Designing a minibinder against a DinB family protein

The target is a DinB family protein from Flavobacteriia.

Target sequence: MHKIFETLRFNRRTYLDFLDQYSLKQLNNIPQNFNNSMIWNIIHTVVTEQLLIYDLSGLPMKIDEEYISRFRKGTKPEKDVTAEEVLYIKNNMMKLIDMTEEDYKSGIFKNYTPYLSSTDISLNTVDEALKFNLFHEGIHLGVILSIKKLV

Starting binder sequence: SFKDNLYALAMLQNLYARIEMSDDEEERQALYDEFEDLAKENGIDDVKEVYEYVKKLVEKGDV

A model of the two together, with the target as the first chain:
Amino acid sequence: MHKIFETLRFNRRTYLDFLDQYSLKQLNNIPQNFNNSMIWNIIHTVVTEQLLIYDLSGLPMKIDEEYISRFRKGTKPEKDVTAEEVLYIKNNMMKLIDMTEEDYKSGIFKNYTPYLSSTDISLNTVDEALKFNLFHEGIHLGVILSIKKLV
Amino acid sequence: SFKDNLYALAMLQNLYARIEMSDDEEERQALYDEFEDLAKENGIDDVKEVYEYVKKLVEKGDV
Repeated sequence: MHKIFETLRFNRRTYLDFLDQYSLKQLNNIPQNFNNSMIWNIIHTVVTEQLLIYDLSGLPMKIDEEYISRFRKGTKPEKDVTAEEVLYIKNNMMKLIDMTEEDYKSGIFKNYTPYLSSTDISLNTVDEALKFNLFHEGIHLGVILSIKKLV
Repeated sequence: SFKDNLYALAMLQNLYARIEMSDDEEERQALYDEFEDLAKENGIDDVKEVYEYVKKLVEKGDV
């Protein structure tokens, strides 16, 4: 389990680097043949970790509900992400992983709502959800790497 | 098992992304060695199969 959290932190450091390296206009750019942006994919992974780990454990999520509704599975960019919203994400994305690891070690993830992903993967425990979340974040990192070549 | 395969796939994908992002040949070689070791440990003989599986998931837009 330590390796999963270490790899999630690598992803979040990589996202922080992208948020510093690319302008707000580039981050919001939706290239031809894509349905979303670098920033959508970054925030989507932050939101999805909270949904998979906290919400499906019946626990309060640690991110503002506005971000959940705008960036969860099935959404697309309707308006640009602002500099203030980018700053909110920058200030929280690593802390959220630290909190998830601390909460995991303390044993608060006792019950899990069974979930069937769109990839036909069944999740019945928070341990399975953590593995799936790592897989999911890797997919979106790949998408971000493709988008960044075009912005 | 399937769960072990999902973890292996997730780690292999992350290692592959790190290799693509690295400009340091020594780092790339270390990451590639870790990638091969993990693939062997999990009975994954073909790195290209892992890459194509992930690519199909991204192309479906299901995640």

All structures and effects on binding described here come from computer predictions of the complex and its interface, not from measurements.

1. What happens with tyrosine in place of Gln13, in the binder's first helix? In the starting design, which serves as the first template, this glutamine lies against the target's Gly138 and Ile139 and hydrogen-bonds to the Gly138 backbone. The mutation is expected to reduce affinity, so the template is unchanged. The variant cannot be placed reliably on the target, leaving its contacts unknown. A rigid aromatic ring may be too bulky this close to the target helix.

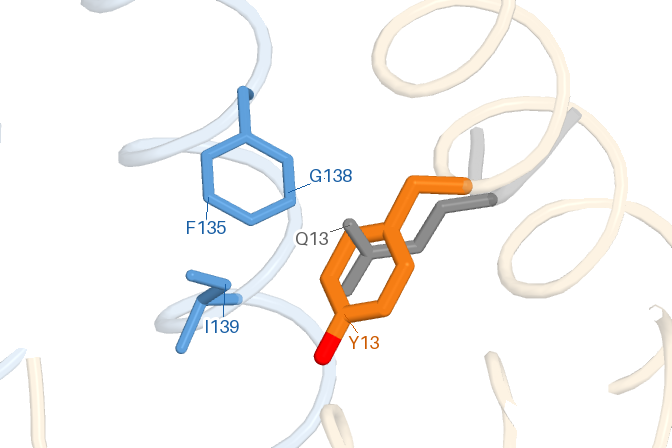
Tyrosine in place of Gln13 near Phe135, Gly138 and Ile139, with the old side chain gray, the new one orange and target residues blue. These views use one predicted model apiece and draw its polar contacts as dashes; the description keeps to bonds found in a majority of the models.

2. How does the binder fare with phenylalanine in place of Tyr7? This first-helix tyrosine rests on the target's Ile4 and Lys131. The change is expected to enhance affinity, and this design becomes the template. Phe7 keeps both neighbors and also reaches target Lys3. Without its hydroxyl, the ring may settle more easily between the isoleucine and the hydrocarbon stems of the lysines.

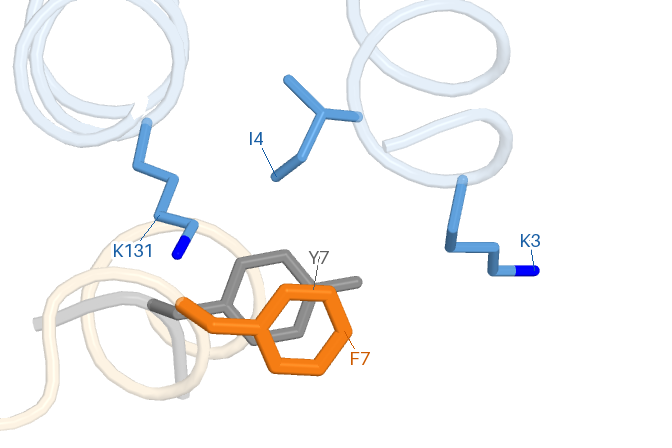
Phenylalanine in place of Tyr7, with target Lys3, Ile4 and Lys131.

3. What is the joint effect of glycine in place of Ala17, histidine in place of Met21 and histidine in place of Tyr53? On the first helix, Ala17 touches target Leu141, and Met21 touches target Thr14 and Leu145. Tyr53, on the third helix, only grazes the target's Thr119, Ile121 and Phe135. Together the mutations are expected to hurt binding badly, and none is kept. No dependable binding arrangement emerges. Glycine can destabilize a helix and histidine is more polar than methionine, but the loss cannot be assigned to any one change.

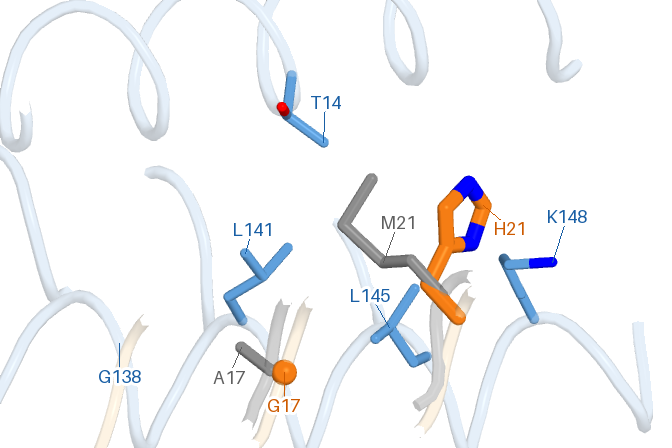
Histidine in place of Met21 and glycine in place of Ala17, overlaid on the earlier design's pose, near target Thr14, Leu141 and Leu145.

4. What about valine in place of Ala17, leucine in place of Val54 and methionine in place of Leu57? Ala17 sits against target Leu141. On the third helix, Val54 brushes target Ile139, while Leu57 contacts target Thr119, Phe135 and Ile139. This combination is expected to enhance affinity greatly, and all three mutations enter the template. Val17 now covers target Gly138 as well as Leu141, Leu54 skims Phe135, and Met57 retains only Ile139. Elsewhere, the binder's Gln13 loses its hydrogen bond, and its Met11 and Met21 leave target Thr7 and Thr14, respectively. Valine plausibly fills space left open by the target's glycine, though the credit belongs to the set.

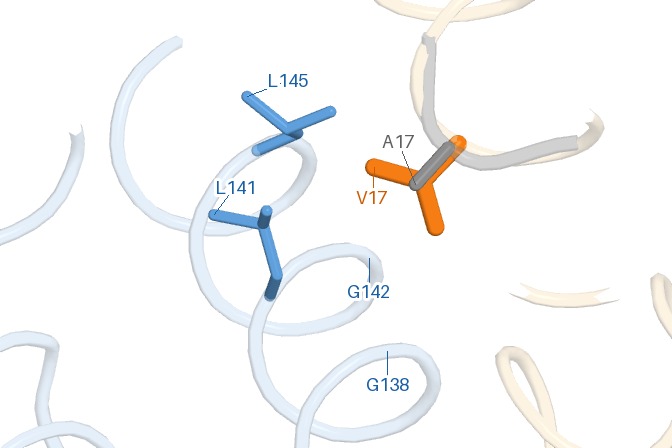
Valine in place of Ala17, with target Gly138, Leu141, Gly142 and Leu145.

5. What follows from valine in place of Asn14, phenylalanine in place of Tyr53 and tryptophan in place of Val58? Asn14 touches the target's Thr7 and Leu134, and hydrogen-bonds to Asn11 and the Leu134 backbone. Tyr53 lightly meets target Thr119 and Phe135, and Val58, also on the third helix, lies over target Gly142. Predicted affinity drops sharply, and the template stands. The model finds no convincing way to dock this design. Valine cannot make asparagine's side-chain hydrogen bonds, and tryptophan may crowd the target helix, but neither idea is tested alone.

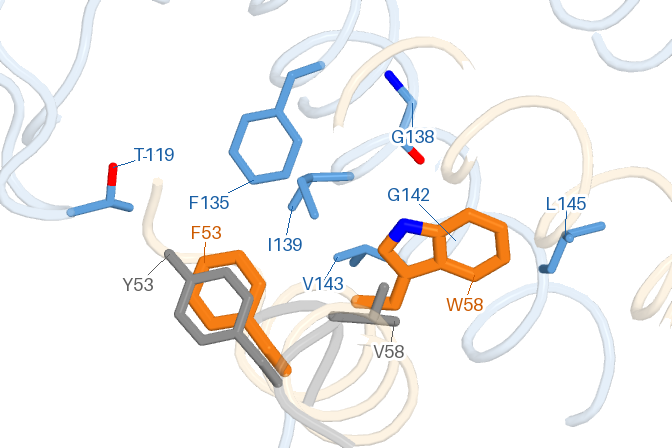
Tryptophan in place of Val58 and phenylalanine in place of Tyr53, with target Thr119, Phe135, Ile139 and Gly142.

6. What does glutamine in place of Leu6 do? This first-helix leucine nestles among the target's strand residue Ile121 and helix residues Glu128 and Lys131. The mutation is expected to reduce affinity substantially and is dropped. Gln6 keeps the same neighbors and even adds a hydrogen bond to the backbone of target Ser122. That bond probably fails to repay the cost of taking a polar amide out of water and putting it where a hydrophobic group fits.

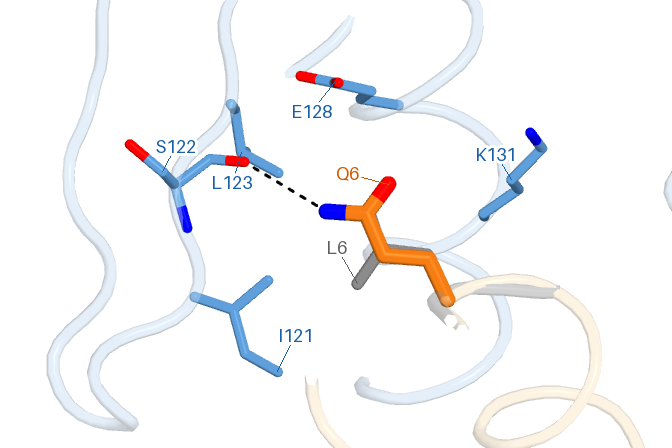
Glutamine in place of Leu6, with target Ile121, Ser122, Glu128 and Lys131.

7. How does tyrosine in place of Val17 affect binding? The valine covers the target's Gly138 and Leu141. This substitution is expected to hurt a great deal, so valine stays. Tyr17 keeps Leu141 and extends to target Phe10, Asn11 and Leu145, hydrogen-bonding to Asn11, but it leaves Gly138. The ring seems too large for the spot valine fills, and its wider reach apparently cannot replace a close fit.

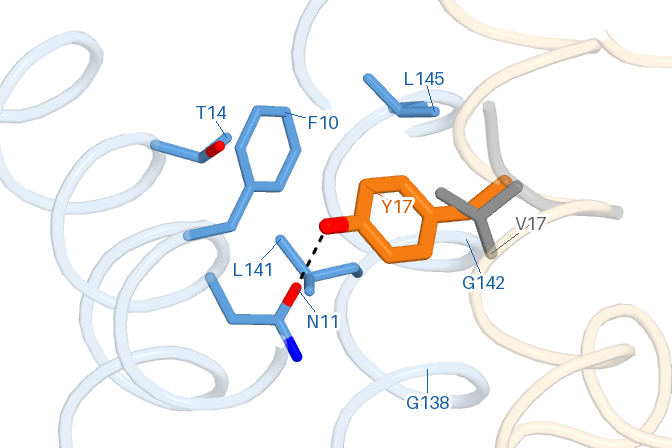
Tyrosine in place of Val17, with target Phe10, Asn11, Gly138, Leu141 and Leu145.

8. What comes of histidine in place of Tyr53, this time alone? The tyrosine makes only glancing contact with target Thr119 and Phe135. A large loss of affinity is expected, and the template keeps Tyr53. His53 has no consistent partner on the target. The binder's Met57 loses target Ile139, and its Val63 loses a backbone hydrogen bond to target His136, although Met21 gains target Thr14 and Val58 gains Ile139. Tyrosine's own contacts hardly explain so large an effect; it may help position the binder's third helix and tail.

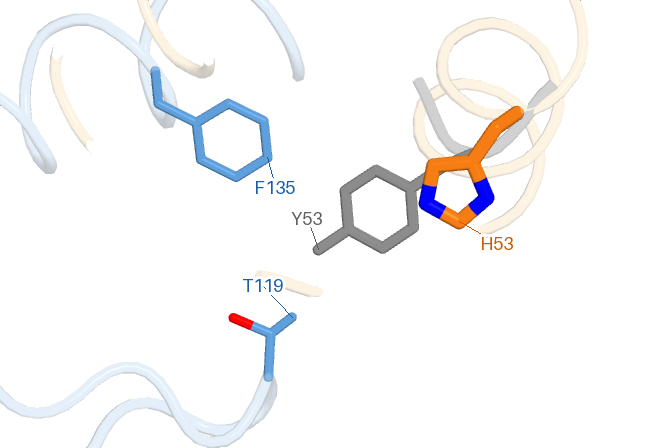
Histidine in place of Tyr53, with target Thr119 and Phe135.

9. What is the effect of methionine in place of Gln13? In the current template, the glutamine lies across target Phe135, Gly138 and Ile139 without its original hydrogen bond. The mutation is expected to help, and it is carried forward. Met13 touches the same residues. It likely suits this nonpolar patch because it keeps glutamine's slim, flexible shape while shedding an amide that has no bonding partner on the target.

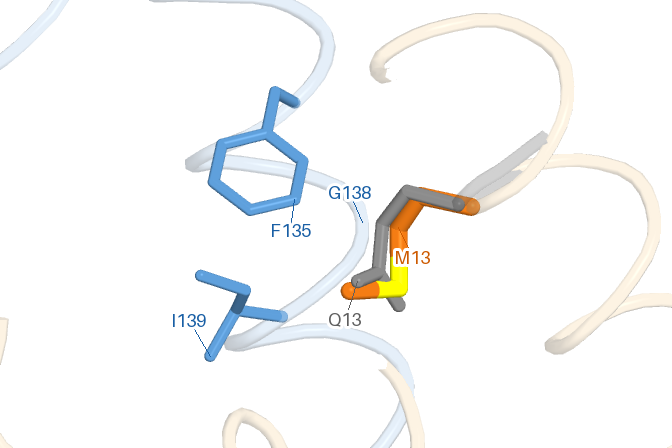
Methionine in place of Gln13, with target Phe135, Gly138 and Ile139.

10. How does a design fare with valine in place of Lys3, arginine in place of Asn14 and glutamate in place of Val17? The binder's Lys3, in a loop, just reaches target Thr119. Asn14 now touches only target Thr7, and Val17 covers target Gly138 and Leu141. The set is expected to reduce affinity severely and is discarded. Val3 meets target Ile121, Arg14 moves to Phe10, and Glu17 adds Leu145 and Gly142, hydrogen-bonding to the glycine's backbone. Binder residues 54 and 58 gain contacts, but Phe7, Met11 and Arg18 lose target Lys131, Lys3 and Phe10, respectively. Burying glutamate's charge beside leucines is a plausible cost, though the other mutations may contribute.

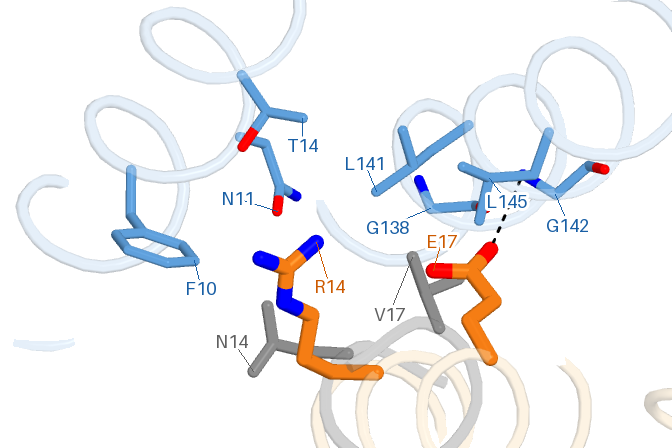
Glutamate in place of Val17 and arginine in place of Asn14, with target Phe10, Leu141, Gly142 and Leu145.

11. What happens on restoring tyrosine in place of Phe7? The phenylalanine contacts the target's Lys3, Ile4 and Lys131. Affinity is expected to stay about the same, and the template retains Phe7. Tyr7 gives up Lys3, while binder Val58 picks up target Val143. Given the second design, the preference for phenylalanine seems to depend on the rest of the binder, and here either ring serves.

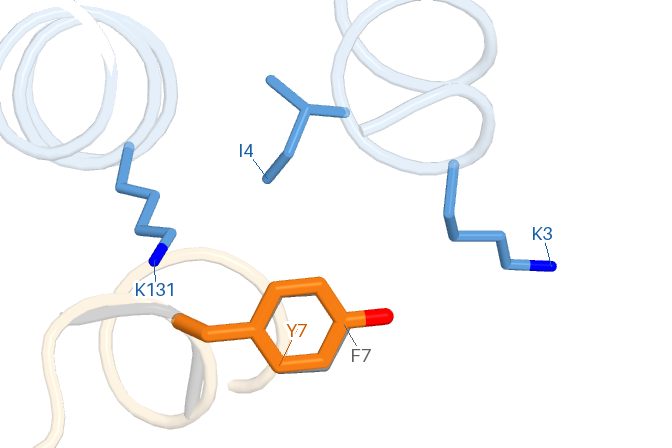
Tyrosine in place of Phe7, with target Lys3, Ile4 and Lys131.

12. What does methionine in place of Val58 change? The valine lies over target Gly142. The swap is expected to hurt binding and is not adopted. Met58 still touches just Gly142, and the binder's Val63 loses target Ile139. The longer side chain finds no new partner and may nudge the nearby tail out of position.

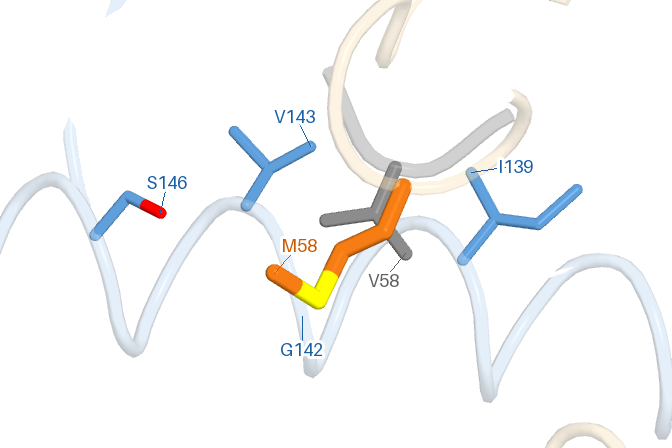
Methionine in place of Val58, with target Ile139, Gly142 and Val143.

13. What about leucine in place of Met13? The methionine spans target Phe135, Gly138 and Ile139. This mutation is expected to reduce affinity sharply, so Met13 remains. Leu13 has the same neighbors, and binder Asn14 regains its hydrogen bonds to target Asn11 and Leu134. However, binder Leu6 loses target Glu128, and Met57 loses Ile139. Leucine's branched shape may shift how the binder sits. Along with the tyrosine result, this suggests that position 13 needs an unbranched, flexible side chain as well as hydrophobicity.

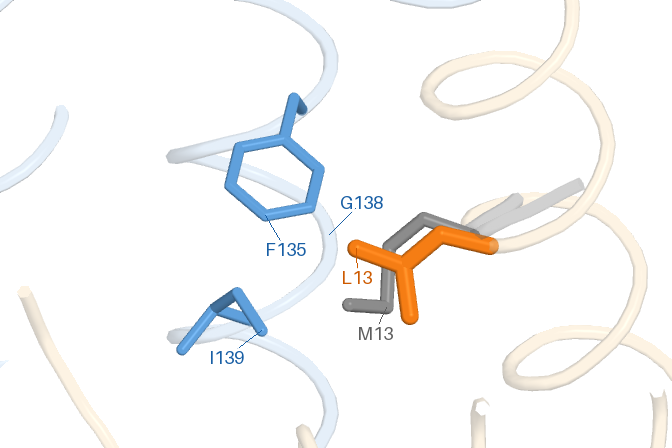
Leucine in place of Met13, with target Phe135, Gly138 and Ile139.

14. How does isoleucine in place of Leu6 compare? The leucine touches the target's Ile121, Glu128 and Lys131. Little change in affinity is expected, and the template keeps leucine. Ile6 holds those contacts and adds target Phe132, while binder Phe7 slips off target Lys3. Set beside the glutamine result, this suggests that nonpolar character matters more here than the position of the branch.

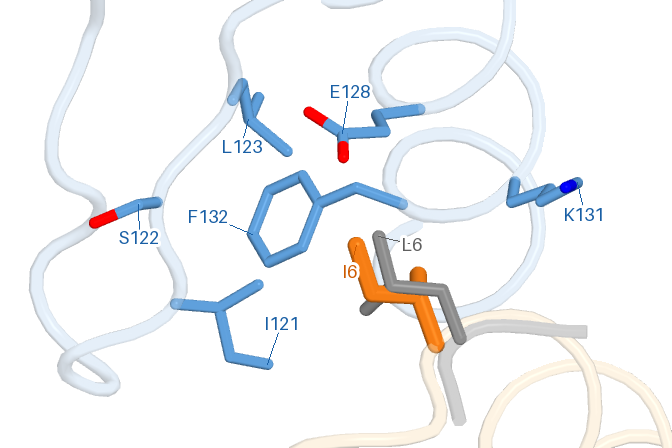
Isoleucine in place of Leu6, with target Ile121, Glu128, Lys131 and Phe132.

15. What results from aspartate in place of Asn14, histidine in place of Val17 and leucine in place of Val63? Asn14 touches target Thr7, and Val17 covers target Gly138 and Leu141. Val63, the binder's C-terminal residue, rests on target Thr119, His136 and Ile139, while its backbone hydrogen-bonds to His44, His136 and His140. These mutations are expected to hurt considerably, and the template is unchanged. Asp14 and His17 keep their neighbors, with His17 adding a hydrogen bond to the Gly138 backbone. Leu63 gains target Ser118 but loses Ile139 and all contact with His136, and binder Phe7 loses target Lys3. A displaced tail, the new charge or the polar ring could each be responsible.

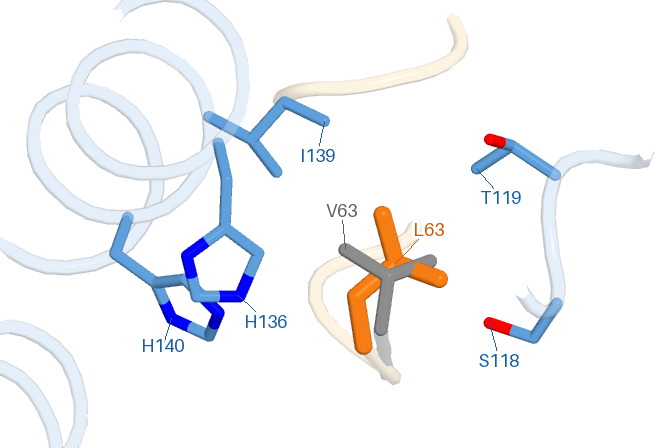
Leucine in place of Val63, with target Ser118, Thr119, His136, Ile139 and His140.

16. What is the effect of glutamine in place of Ala10? This first-helix alanine sits against target Leu134 and Phe135. The mutation is expected to reduce affinity greatly and is left out. Gln10 additionally reaches target Lys131, but binder Phe7 loses Lys3, Ile4 and Lys131. New contacts from binder Tyr53 to target Phe135, and from Val58 to Ile139, do not compensate. The longer, polar side chain probably intrudes where the helices approach closely and displaces Phe7.

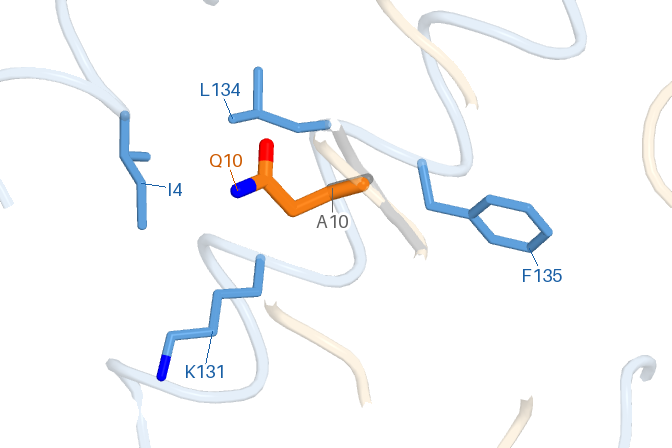
Glutamine in place of Ala10, with target Ile4, Lys131, Leu134 and Phe135.

The best design overall is the ninth, which differs from the start at Phe7, Met13, Val17, Leu54 and Met57. It is expected to bind much more strongly than the starting design, and its interface is predicted with confidence.

Final binder sequence: SFKDNLFALAMLMNLYVRIEMSDDEEERQALYDEFEDLAKENGIDDVKEVYEYLKKMVEKGDV

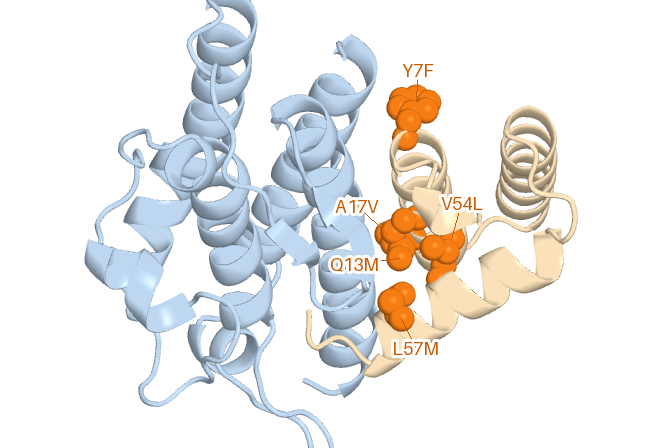
The final complex, with the target pale blue, the binder pale orange and side chains that differ from the start as orange spheres.

The predictions favor a closely fitting, mostly nonpolar first helix laid along the target's helices. They favor leucine or isoleucine at binder position 6, phenylalanine or tyrosine at 7, and a small alanine at 10 against target Leu134 and Phe135. Flexible methionine suits position 13, over target Phe135, Gly138 and Ile139, and compact valine suits 17, over Gly138 and Leu141, although valine's gain comes together with Leu54 and Met57. Binder Asn14, Arg18 and Met21 extend the interface to target Thr7, Phe10, Thr14 and Leu145, but their individual contributions are untested.

At the binder's other end, the predictions favor keeping Tyr53 despite its light contact, and valine at 58 over target Gly142. The best design also has Met57 on target Ile139, and the Val63 backbone bonded to target His44, His136 and His140. The changes to avoid, by these predictions, are glutamine at 6 or 10, leucine or tyrosine at 13, tyrosine at 17, histidine at 53 and methionine at 58. On this surface, an added hydrogen bond does not appear to make up for a side chain of the wrong size or polarity.